Mutating a nanobody against a zinc ribbon protein

The target is a zinc ribbon domain-containing protein from Actinomycetes, possibly just one domain of it.

Target sequence: MTHRVYCSICGRRFHRRTKTRRHVSYKFWWCETATRGKGNPCHAPQVRETELRRAITCVLDLGEWENDAVLEQVRTITISPNRQAVVTLEDGRVHTITLGEEN

Starting nanobody, numbered sequentially along the chain: QVQLQESGGGLVQAGGSLRLSCTTSGLTSSHYYMSWFRQAPGEEREFVGAILASDDNTDYADSVKGRFTISRDNAKNTFYLQMNSLKTEDTAVYYCAALVISTDRGPPLYRYWGQGTQVTVSS

Predicted starting complex, target first:
Amino acid sequence: MTHRVYCSICGRRFHRRTKTRRHVSYKFWWCETATRGKGNPCHAPQVRETELRRAITCVLDLGEWENDAVLEQVRTITISPNRQAVVTLEDGRVHTITLGEEN
Amino acid sequence: QVQLQESGGGLVQAGGSLRLSCTTSGLTSSHYYMSWFRQAPGEEREFVGAILASDDNTDYADSVKGRFTISRDNAKNTFYLQMNSLKTEDTAVYYCAALVISTDRGPPLYRYWGQGTQVTVSS
């Protein structure tokens, strides 16, 4: 999924990151501009990998995450500040789905 | 050929209101963000807000939330930025730009930009 997840604000990629909270580590995705820690304002949300995977499997009507199936079918995912994801498929279909909140 | 043209800029007193227009032509996709950006002299370009053309979902920068509203008129192929409660800090050249979601696998870029319209807010 690297190079397929983008920010609707700046058009730049989301990157996969690790966050530790209450001694538990989890993977999340966040816009590269937002992660730079400068005054450049990108208000992209953080998205848990589990939620990104749930949303994609829902769009593809899969029972579970299948990496090869996802890489074959998903063209791009564009994420907005209000946690909407626009998923484009290689066959030309376009889906909008809401991403769950970060805990 | 995609063309975007802003209009409606001008001089307005602080606390006043102004409505900008972005007229579009040549956009054939139904899946794009129409976004407003602004740039003051010597500053980096700043995101103001966006509307997703397929469902009219809107997003705004925190600095303008509650004061600015994006809307559209499909019959006129026009998007609007309604700016209320204007502050001197809102002084900038305002641009509309389109991010076409379904173009290719490469990074989505704001490939289409208007020429900009000046907004000046006086105290």

All structures and binding effects here are computed rather than measured, and they may be mistaken.

Trial 1. Is this binder improved by D55N? Result: It appears so. In CDR2, D55 only grazes target T96, and asparagine grazes both Q84 and T96. The mutation removes a negative charge while keeping the shape, so a neutral group may sit more comfortably beside these uncharged strand residues. D55N enters the working design.

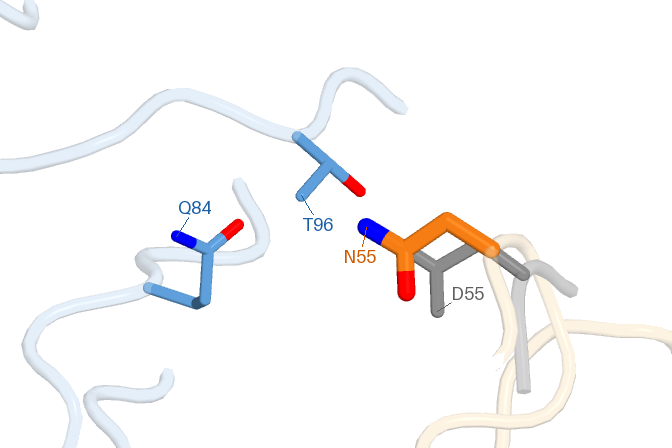
Binder mutation D55N beside target Q84 and T96, with the old side chain gray, the new one orange and target residues blue. Throughout, dashed lines are the polar contacts of just the one model drawn; some don't hold up in repeat predictions, and the text doesn't count them.

Trial 2. Is the T103V/R105S variant predicted to strengthen or weaken binding? Result: Neither; predicted binding stays about the same. In CDR3, valine keeps the backbone hydrogen bond from position 103 to target R75 and adds packing against target T88 and G92. Serine gives up the salt bridge from R105 to target E90, but also removes a positive charge near target R4. Hydrogen bonds from binder R45 to target N40 and binder D59 to target N82 disappear too. Gains and losses may cancel, and neither mutation is kept.

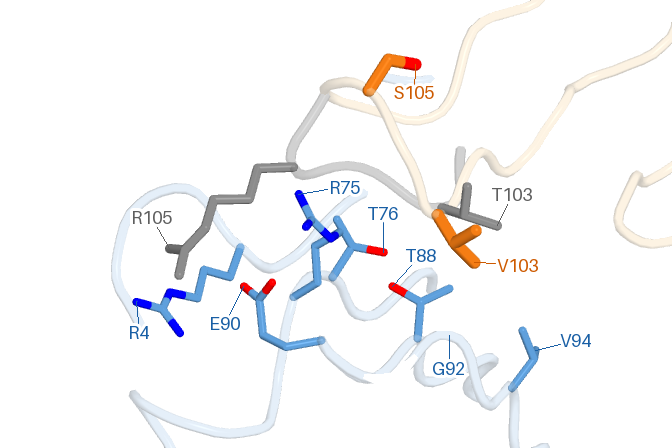
Binder mutations T103V/R105S with target residues including R4, R75, T88, E90 and G92.

Trial 3. What's the binding verdict on I101L? Result: Indifferent, with no real change predicted. This CDR3 isoleucine rests on target V86, and leucine reaches T78 as well. The two are equally large and nonpolar, which probably makes them interchangeable on this strand surface. I101 stays.

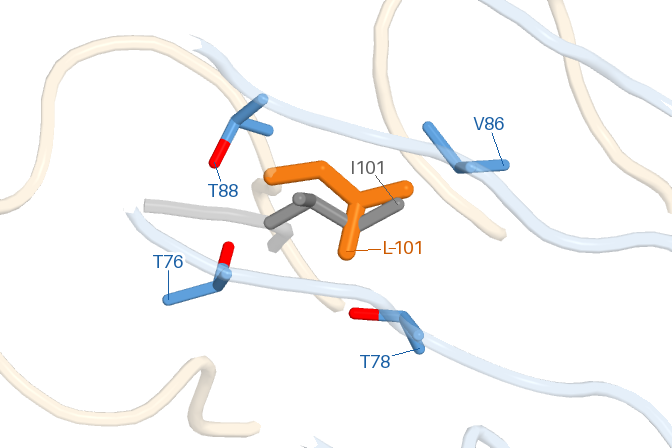
Binder mutation I101L with target T76, T78, V86 and T88.

Trial 4. Is S54G harmful or helpful? Result: Neither, apparently. S54 in CDR2 just brushes target T96, and glycine makes no lasting contact. Binder D59 loses a hydrogen bond to target N82, binder Y110 loses one to the backbone of target I9, and binder R105 no longer sits near target R4. The serine seems to contribute little, but it remains.

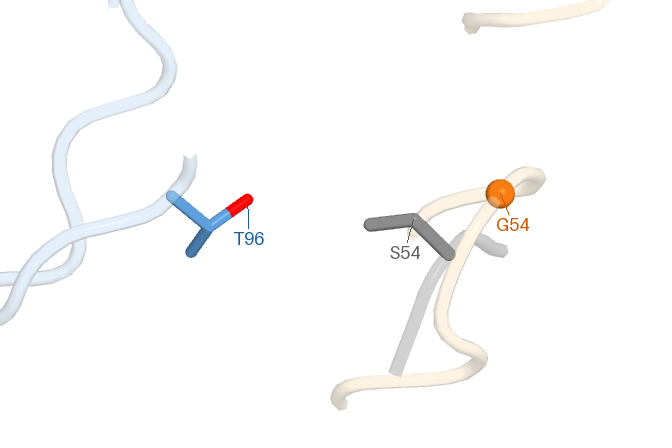
Binder mutation S54G near target T96.

Trial 5. Is this binder improved by N55Y? Result: It appears not; predicted binding worsens. The tyrosine only skims target V94 and T96. Binder Y33 gains packing on target V86 and binder N57 gains a hydrogen bond to target Q84, but N57 and D59 lose hydrogen bonds to target N82, as does binder R45 to target N40. The large ring may displace CDR2 while offering little contact of its own. N55 is retained.

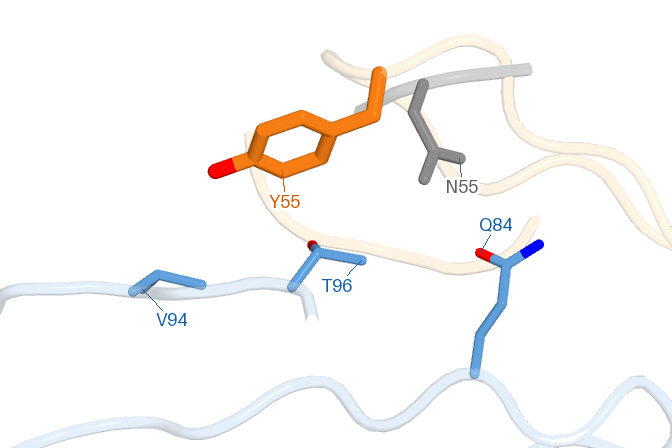
Binder mutation N55Y with target Q84, V94 and T96.

Trial 6. Is the R105T variant predicted to strengthen or weaken binding? Result: Neither; the prediction hardly moves. Threonine has no consistent target contact, so both the salt bridge to target E90 and the like-charge approach to target R4 vanish. The arginine's attraction and repulsion may roughly offset each other. The working design keeps R105.

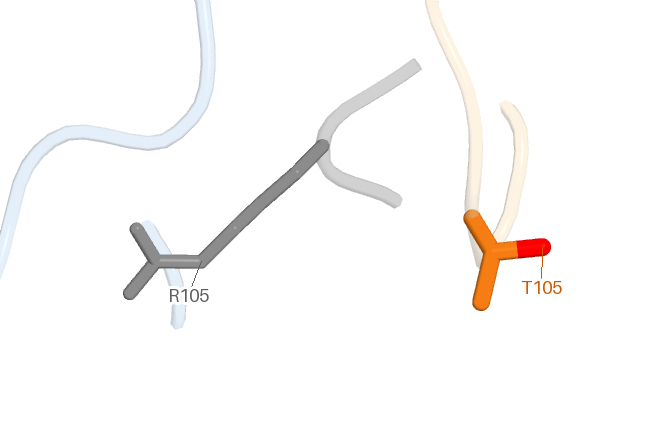
Binder mutation R105T, with the old binder laid onto the new pose and no target residue close enough to draw.

Trial 7. What's the binding verdict on D59M? Result: Indifferent; predicted binding is much the same. D59 in CDR2 lies against target P81 and N82, hydrogen bonding to the side chain and backbone of N82. Methionine forfeits those bonds but packs along target S80, P81 and N82, while binder F47 picks up P81. Flexible nonpolar contact seems to substitute for polar contact at this loop. D59 stays.

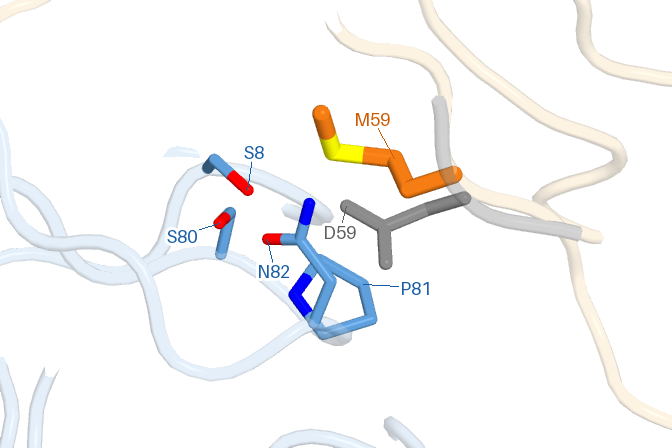
Binder mutation D59M with target S8, S80, P81 and N82.

Trial 8. Is R105S on its own harmful or helpful? Result: Neither, apparently. Serine trades the charged encounters with target E90 and R4 for a faint touch on target R75, and binder D59 loses a hydrogen bond to target N82. As with threonine, the salt bridge looks dispensable. This also suggests that T103V had little effect in trial 2. The mutation is set aside.

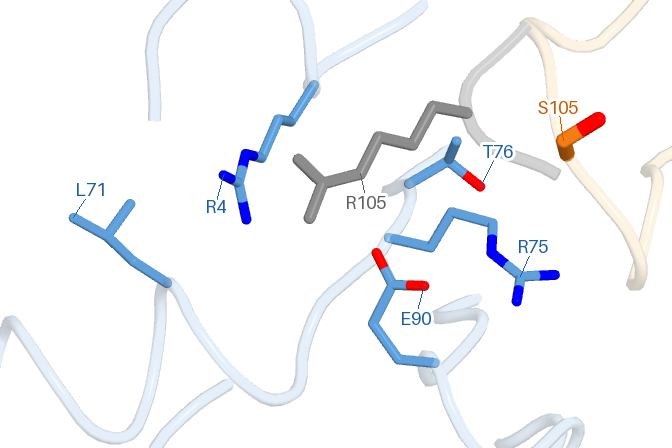
Binder mutation R105S with target residues including R4, R75 and E90.

Trial 9. Is this binder improved by G106R? Result: It appears not; binding is predicted to weaken. G106 in CDR3 lightly touches target Y6 and T76, whereas arginine finds no stable partner, and binder D59 loses a hydrogen bond to target N82. Another positive charge near target R4 and R75 may be unwelcome, though the contacts do not establish this. G106R is dropped.

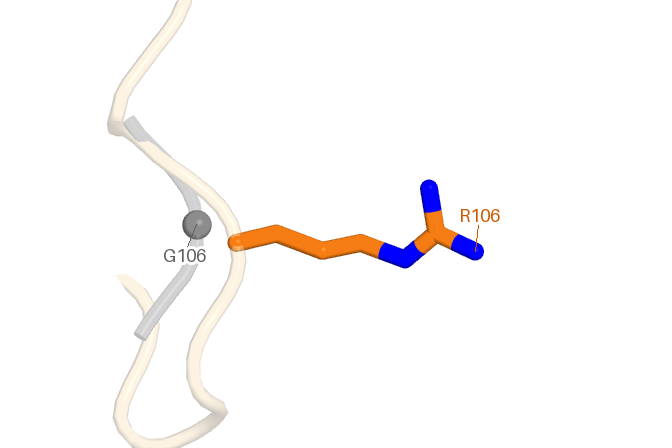
Binder mutation G106R, with no target residue close enough to draw.

Trial 10. Is the T58V variant predicted to strengthen or weaken binding? Result: Neither; predicted binding holds about level. T58 in CDR2 hydrogen bonds through its backbone to target N82, while the similarly shaped valine merely grazes that residue. This bond seems to matter little by itself. T58 remains.

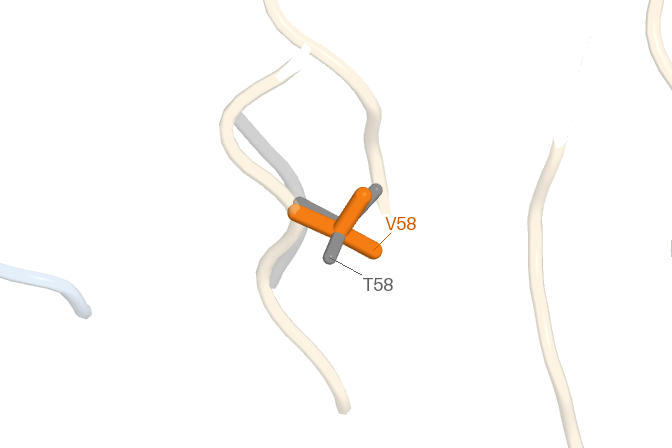
Binder mutation T58V, with no target residue close enough to draw.

Trial 11. What's the binding verdict on H31L? Result: Favorable, with stronger binding predicted. Both histidine and leucine at this CDR1 position pack against target V94. A nonpolar side chain plausibly suits the exposed valine better than a polar ring with no hydrogen bond to the target. H31L joins the working design.

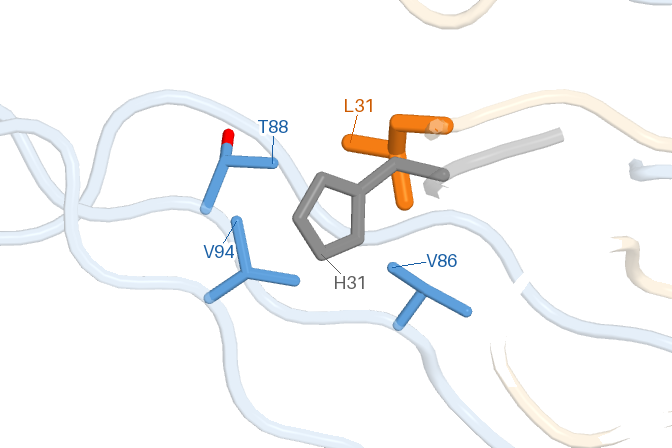
Binder mutation H31L with target V86, T88 and V94.

Trial 12. Is L31N harmful or helpful? Result: Harmful, apparently. Asparagine still lies against target V94 but forms no hydrogen bond to the target here. An amide likely pays a price for shedding water when it gets no polar partner in return. The working design keeps L31.

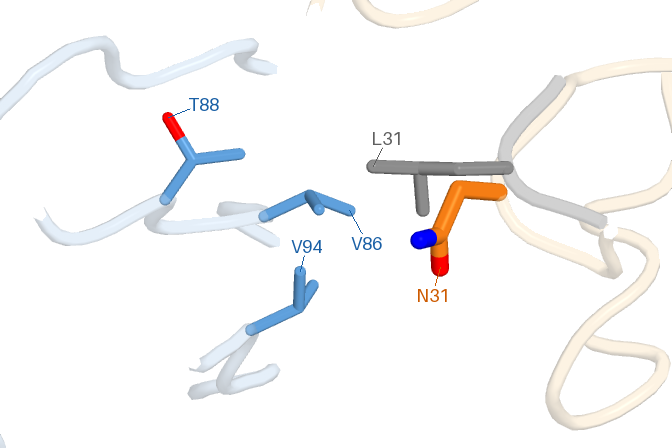
Binder mutation L31N with target V86, T88 and V94.

Trial 13. Is this binder improved by T103S? Result: It appears so. Serine preserves the backbone hydrogen bond to target R75, and new packing appears elsewhere: binder Y33 on target T78, binder R105 on target R4 and binder P108 on target G11. Removing the branch that threonine and valine share may let CDR3 settle more closely. T103S is carried forward.

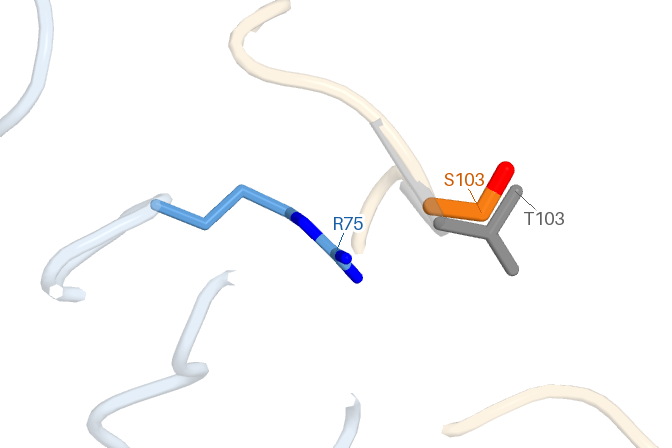
Binder mutation T103S beside target R75.

Trial 14. Is the S102D/Y110R variant predicted to strengthen or weaken binding? Result: Predicted to weaken it greatly. In CDR3, S102 has no regular target contact, while Y110 packs on target I9 and hydrogen bonds to its backbone. The variant cannot be placed on the target with confidence, so its contacts are unknown. Replacing a ring with a charge beside isoleucine is a plausible cause, but the new aspartate could equally be responsible. Both mutations are discarded.

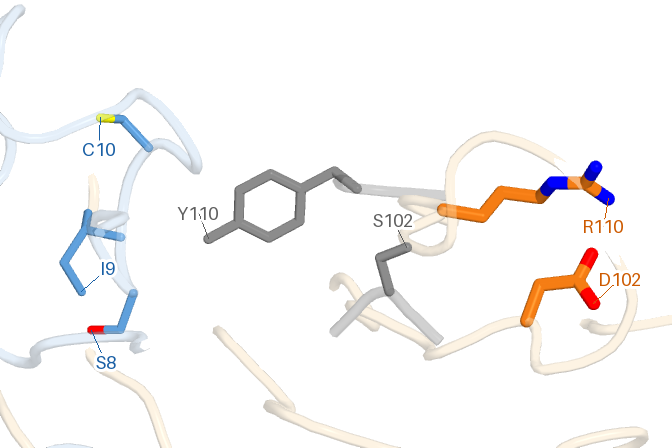
Binder mutations S102D/Y110R laid onto the earlier design's pose, with target S8, I9 and C10.

Trial 15. What's the binding verdict on G106Y? Result: Favorable; modelled binding is stronger. Glycine's light contacts with target Y6 and T76 give way to an equally light one with R75. Binder Y33 gains a hydrogen bond to target T78, and framework residues F37 and F47 gain packing on target I9 and H43, respectively. Binder R105 leaves target R4 and loses its backbone hydrogen bond to target Y6. The uncharged ring seems to help indirectly, by reseating the binder in a way arginine does not. G106Y is adopted.

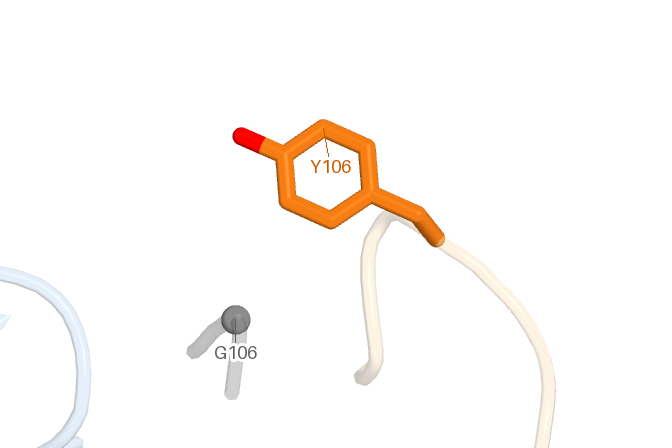
Binder mutation G106Y, with the old binder laid onto the new pose and no target residue close enough to draw.

Trial 16. Is D59W harmful or helpful? Result: Very harmful, apparently. Aspartate fits against target P81 and N82 and hydrogen bonds to the N82 backbone, but tryptophan yields no reliable model of the complex. Since methionine was tolerated earlier, rigid bulk is a likelier problem than the loss of charge. D59 stays.

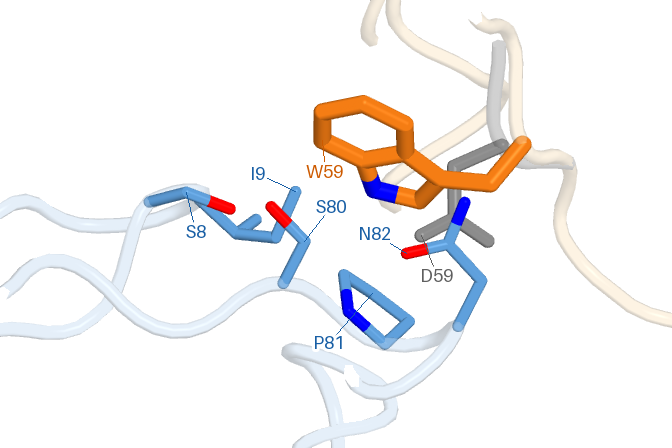
Binder mutation D59W laid onto the earlier design's pose, with target S8, I9, S80, P81 and N82.

Trial 17. Is this binder improved by L31N/L52Y? Result: It appears so. N31 packs on target V94 and this time hydrogen bonds to target T88. In CDR2, tyrosine takes over leucine's packing on target V86. Binder A61 gains contact with target H43, and binder I101 with target T88. The amide now has the partner it lacked in trial 12, which may explain the difference. However, L52Y is never tried alone and the working design has changed since then, so the credit belongs to the pair. Both are kept.

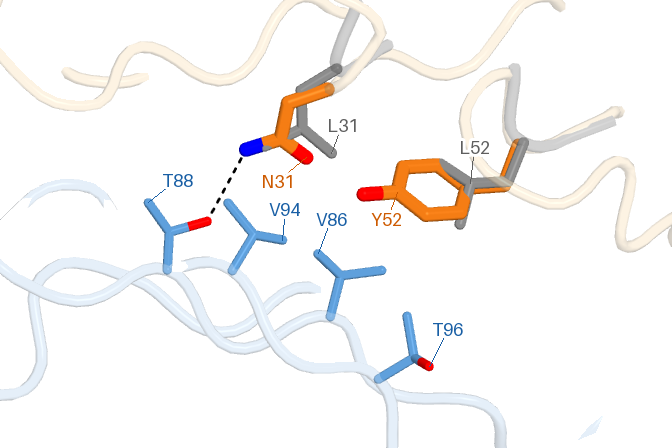
Binder mutations L31N/L52Y with target V86, T88, V94 and T96.

Trial 18. Is the Y106H variant predicted to strengthen or weaken binding? Result: Neither; predicted binding is about unchanged. Histidine brushes target R75 just as tyrosine does. Either ring seems to serve, consistent with an effect on loop shape. Y106 remains.

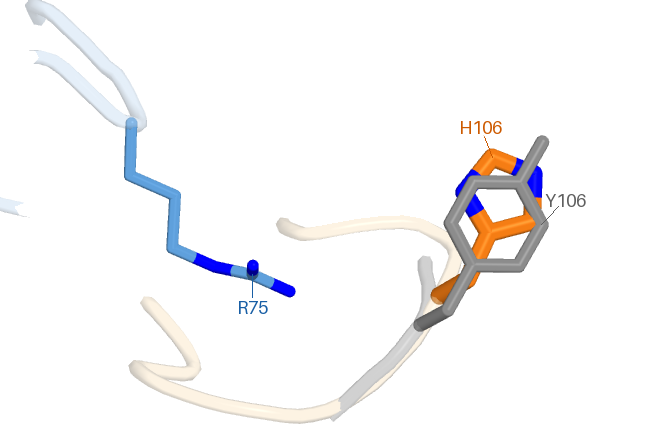
Binder mutation Y106H near target R75.

Trial 19. What's the binding verdict on L99M? Result: Strongly unfavorable, with much weaker binding predicted. L99 in CDR3 packs against target S8 and G11. Methionine holds only S8, and binder I101 loses its contact with target T88. Branched leucine may fit this loop in a way the slimmer, floppier methionine cannot, though these modest contact changes do not fully explain so large a drop. L99 is retained.

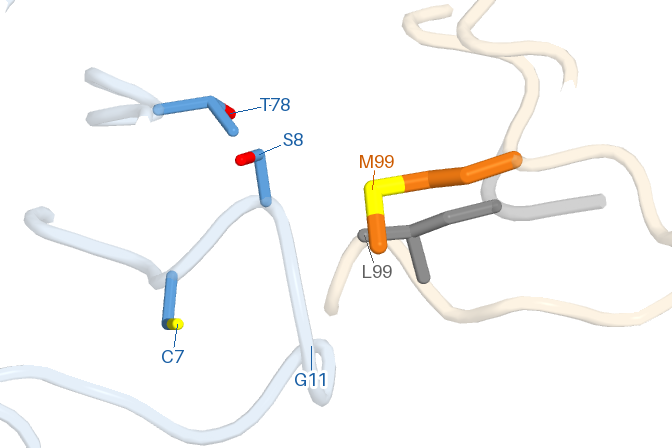
Binder mutation L99M with target C7, S8, G11 and T78.

The best design overall is the one from trial 17, which carries H31N/L52Y/D55N/T103S/G106Y relative to the start. Its predicted binding is far better than the starting nanobody's, and its interface is modelled with confidence.

Final sequence: QVQLQESGGGLVQAGGSLRLSCTTSGLTSSNYYMSWFRQAPGEEREFVGAIYASNDNTDYADSVKGRFTISRDNAKNTFYLQMNSLKTEDTAVYYCAALVISSDRYPPLYRYWGQGTQVTVSS

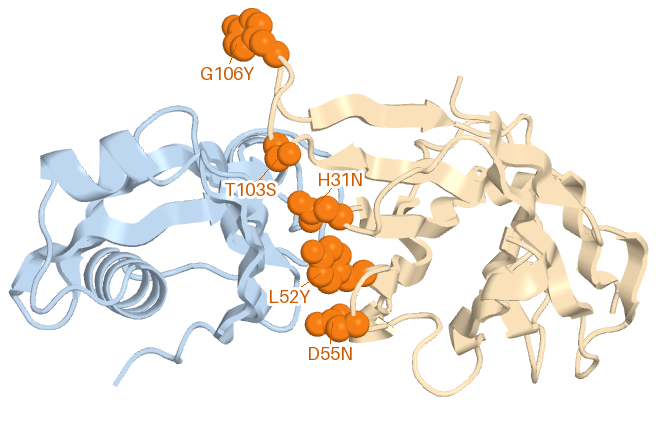
The whole final complex, with the target pale blue, the binder pale orange and side chains that differ from the start as orange spheres.

What does this target want from a binder? The predictions favor a close fit to its S8 to G11 loop. Binder L99 packs on S8 and G11, where leucine is much preferred to methionine. Binder F37 and F47 cover target I9, binder R111 hydrogen bonds to the I9 backbone, and binder L109 rests on target Y6 and G11.

Across the target's strands, the models favor nonpolar or aromatic packing with well-placed hydrogen bonds. Binder Y33 and I101 meet target T78, and leucine also serves at 101. Binder Y52 covers target V86. Binder position 31, over target V94, suits leucine, or asparagine when it can bond to target T88, as it does alongside Y52. Binder N57, T58 and D59 hold target N82, with aspartate or methionine acceptable at 59. Near target R75, CDR3 bonds through its backbone and does best with serine at 103 and a ring at 106, while the charge at 105 seems optional. Small, neutral asparagine is preferred at binder position 55.

The predictions argue against bulky rings at binder positions 55 and 59, arginine at 106, methionine at 99, an unpartnered polar group at 31, and the S102D/Y110R combination.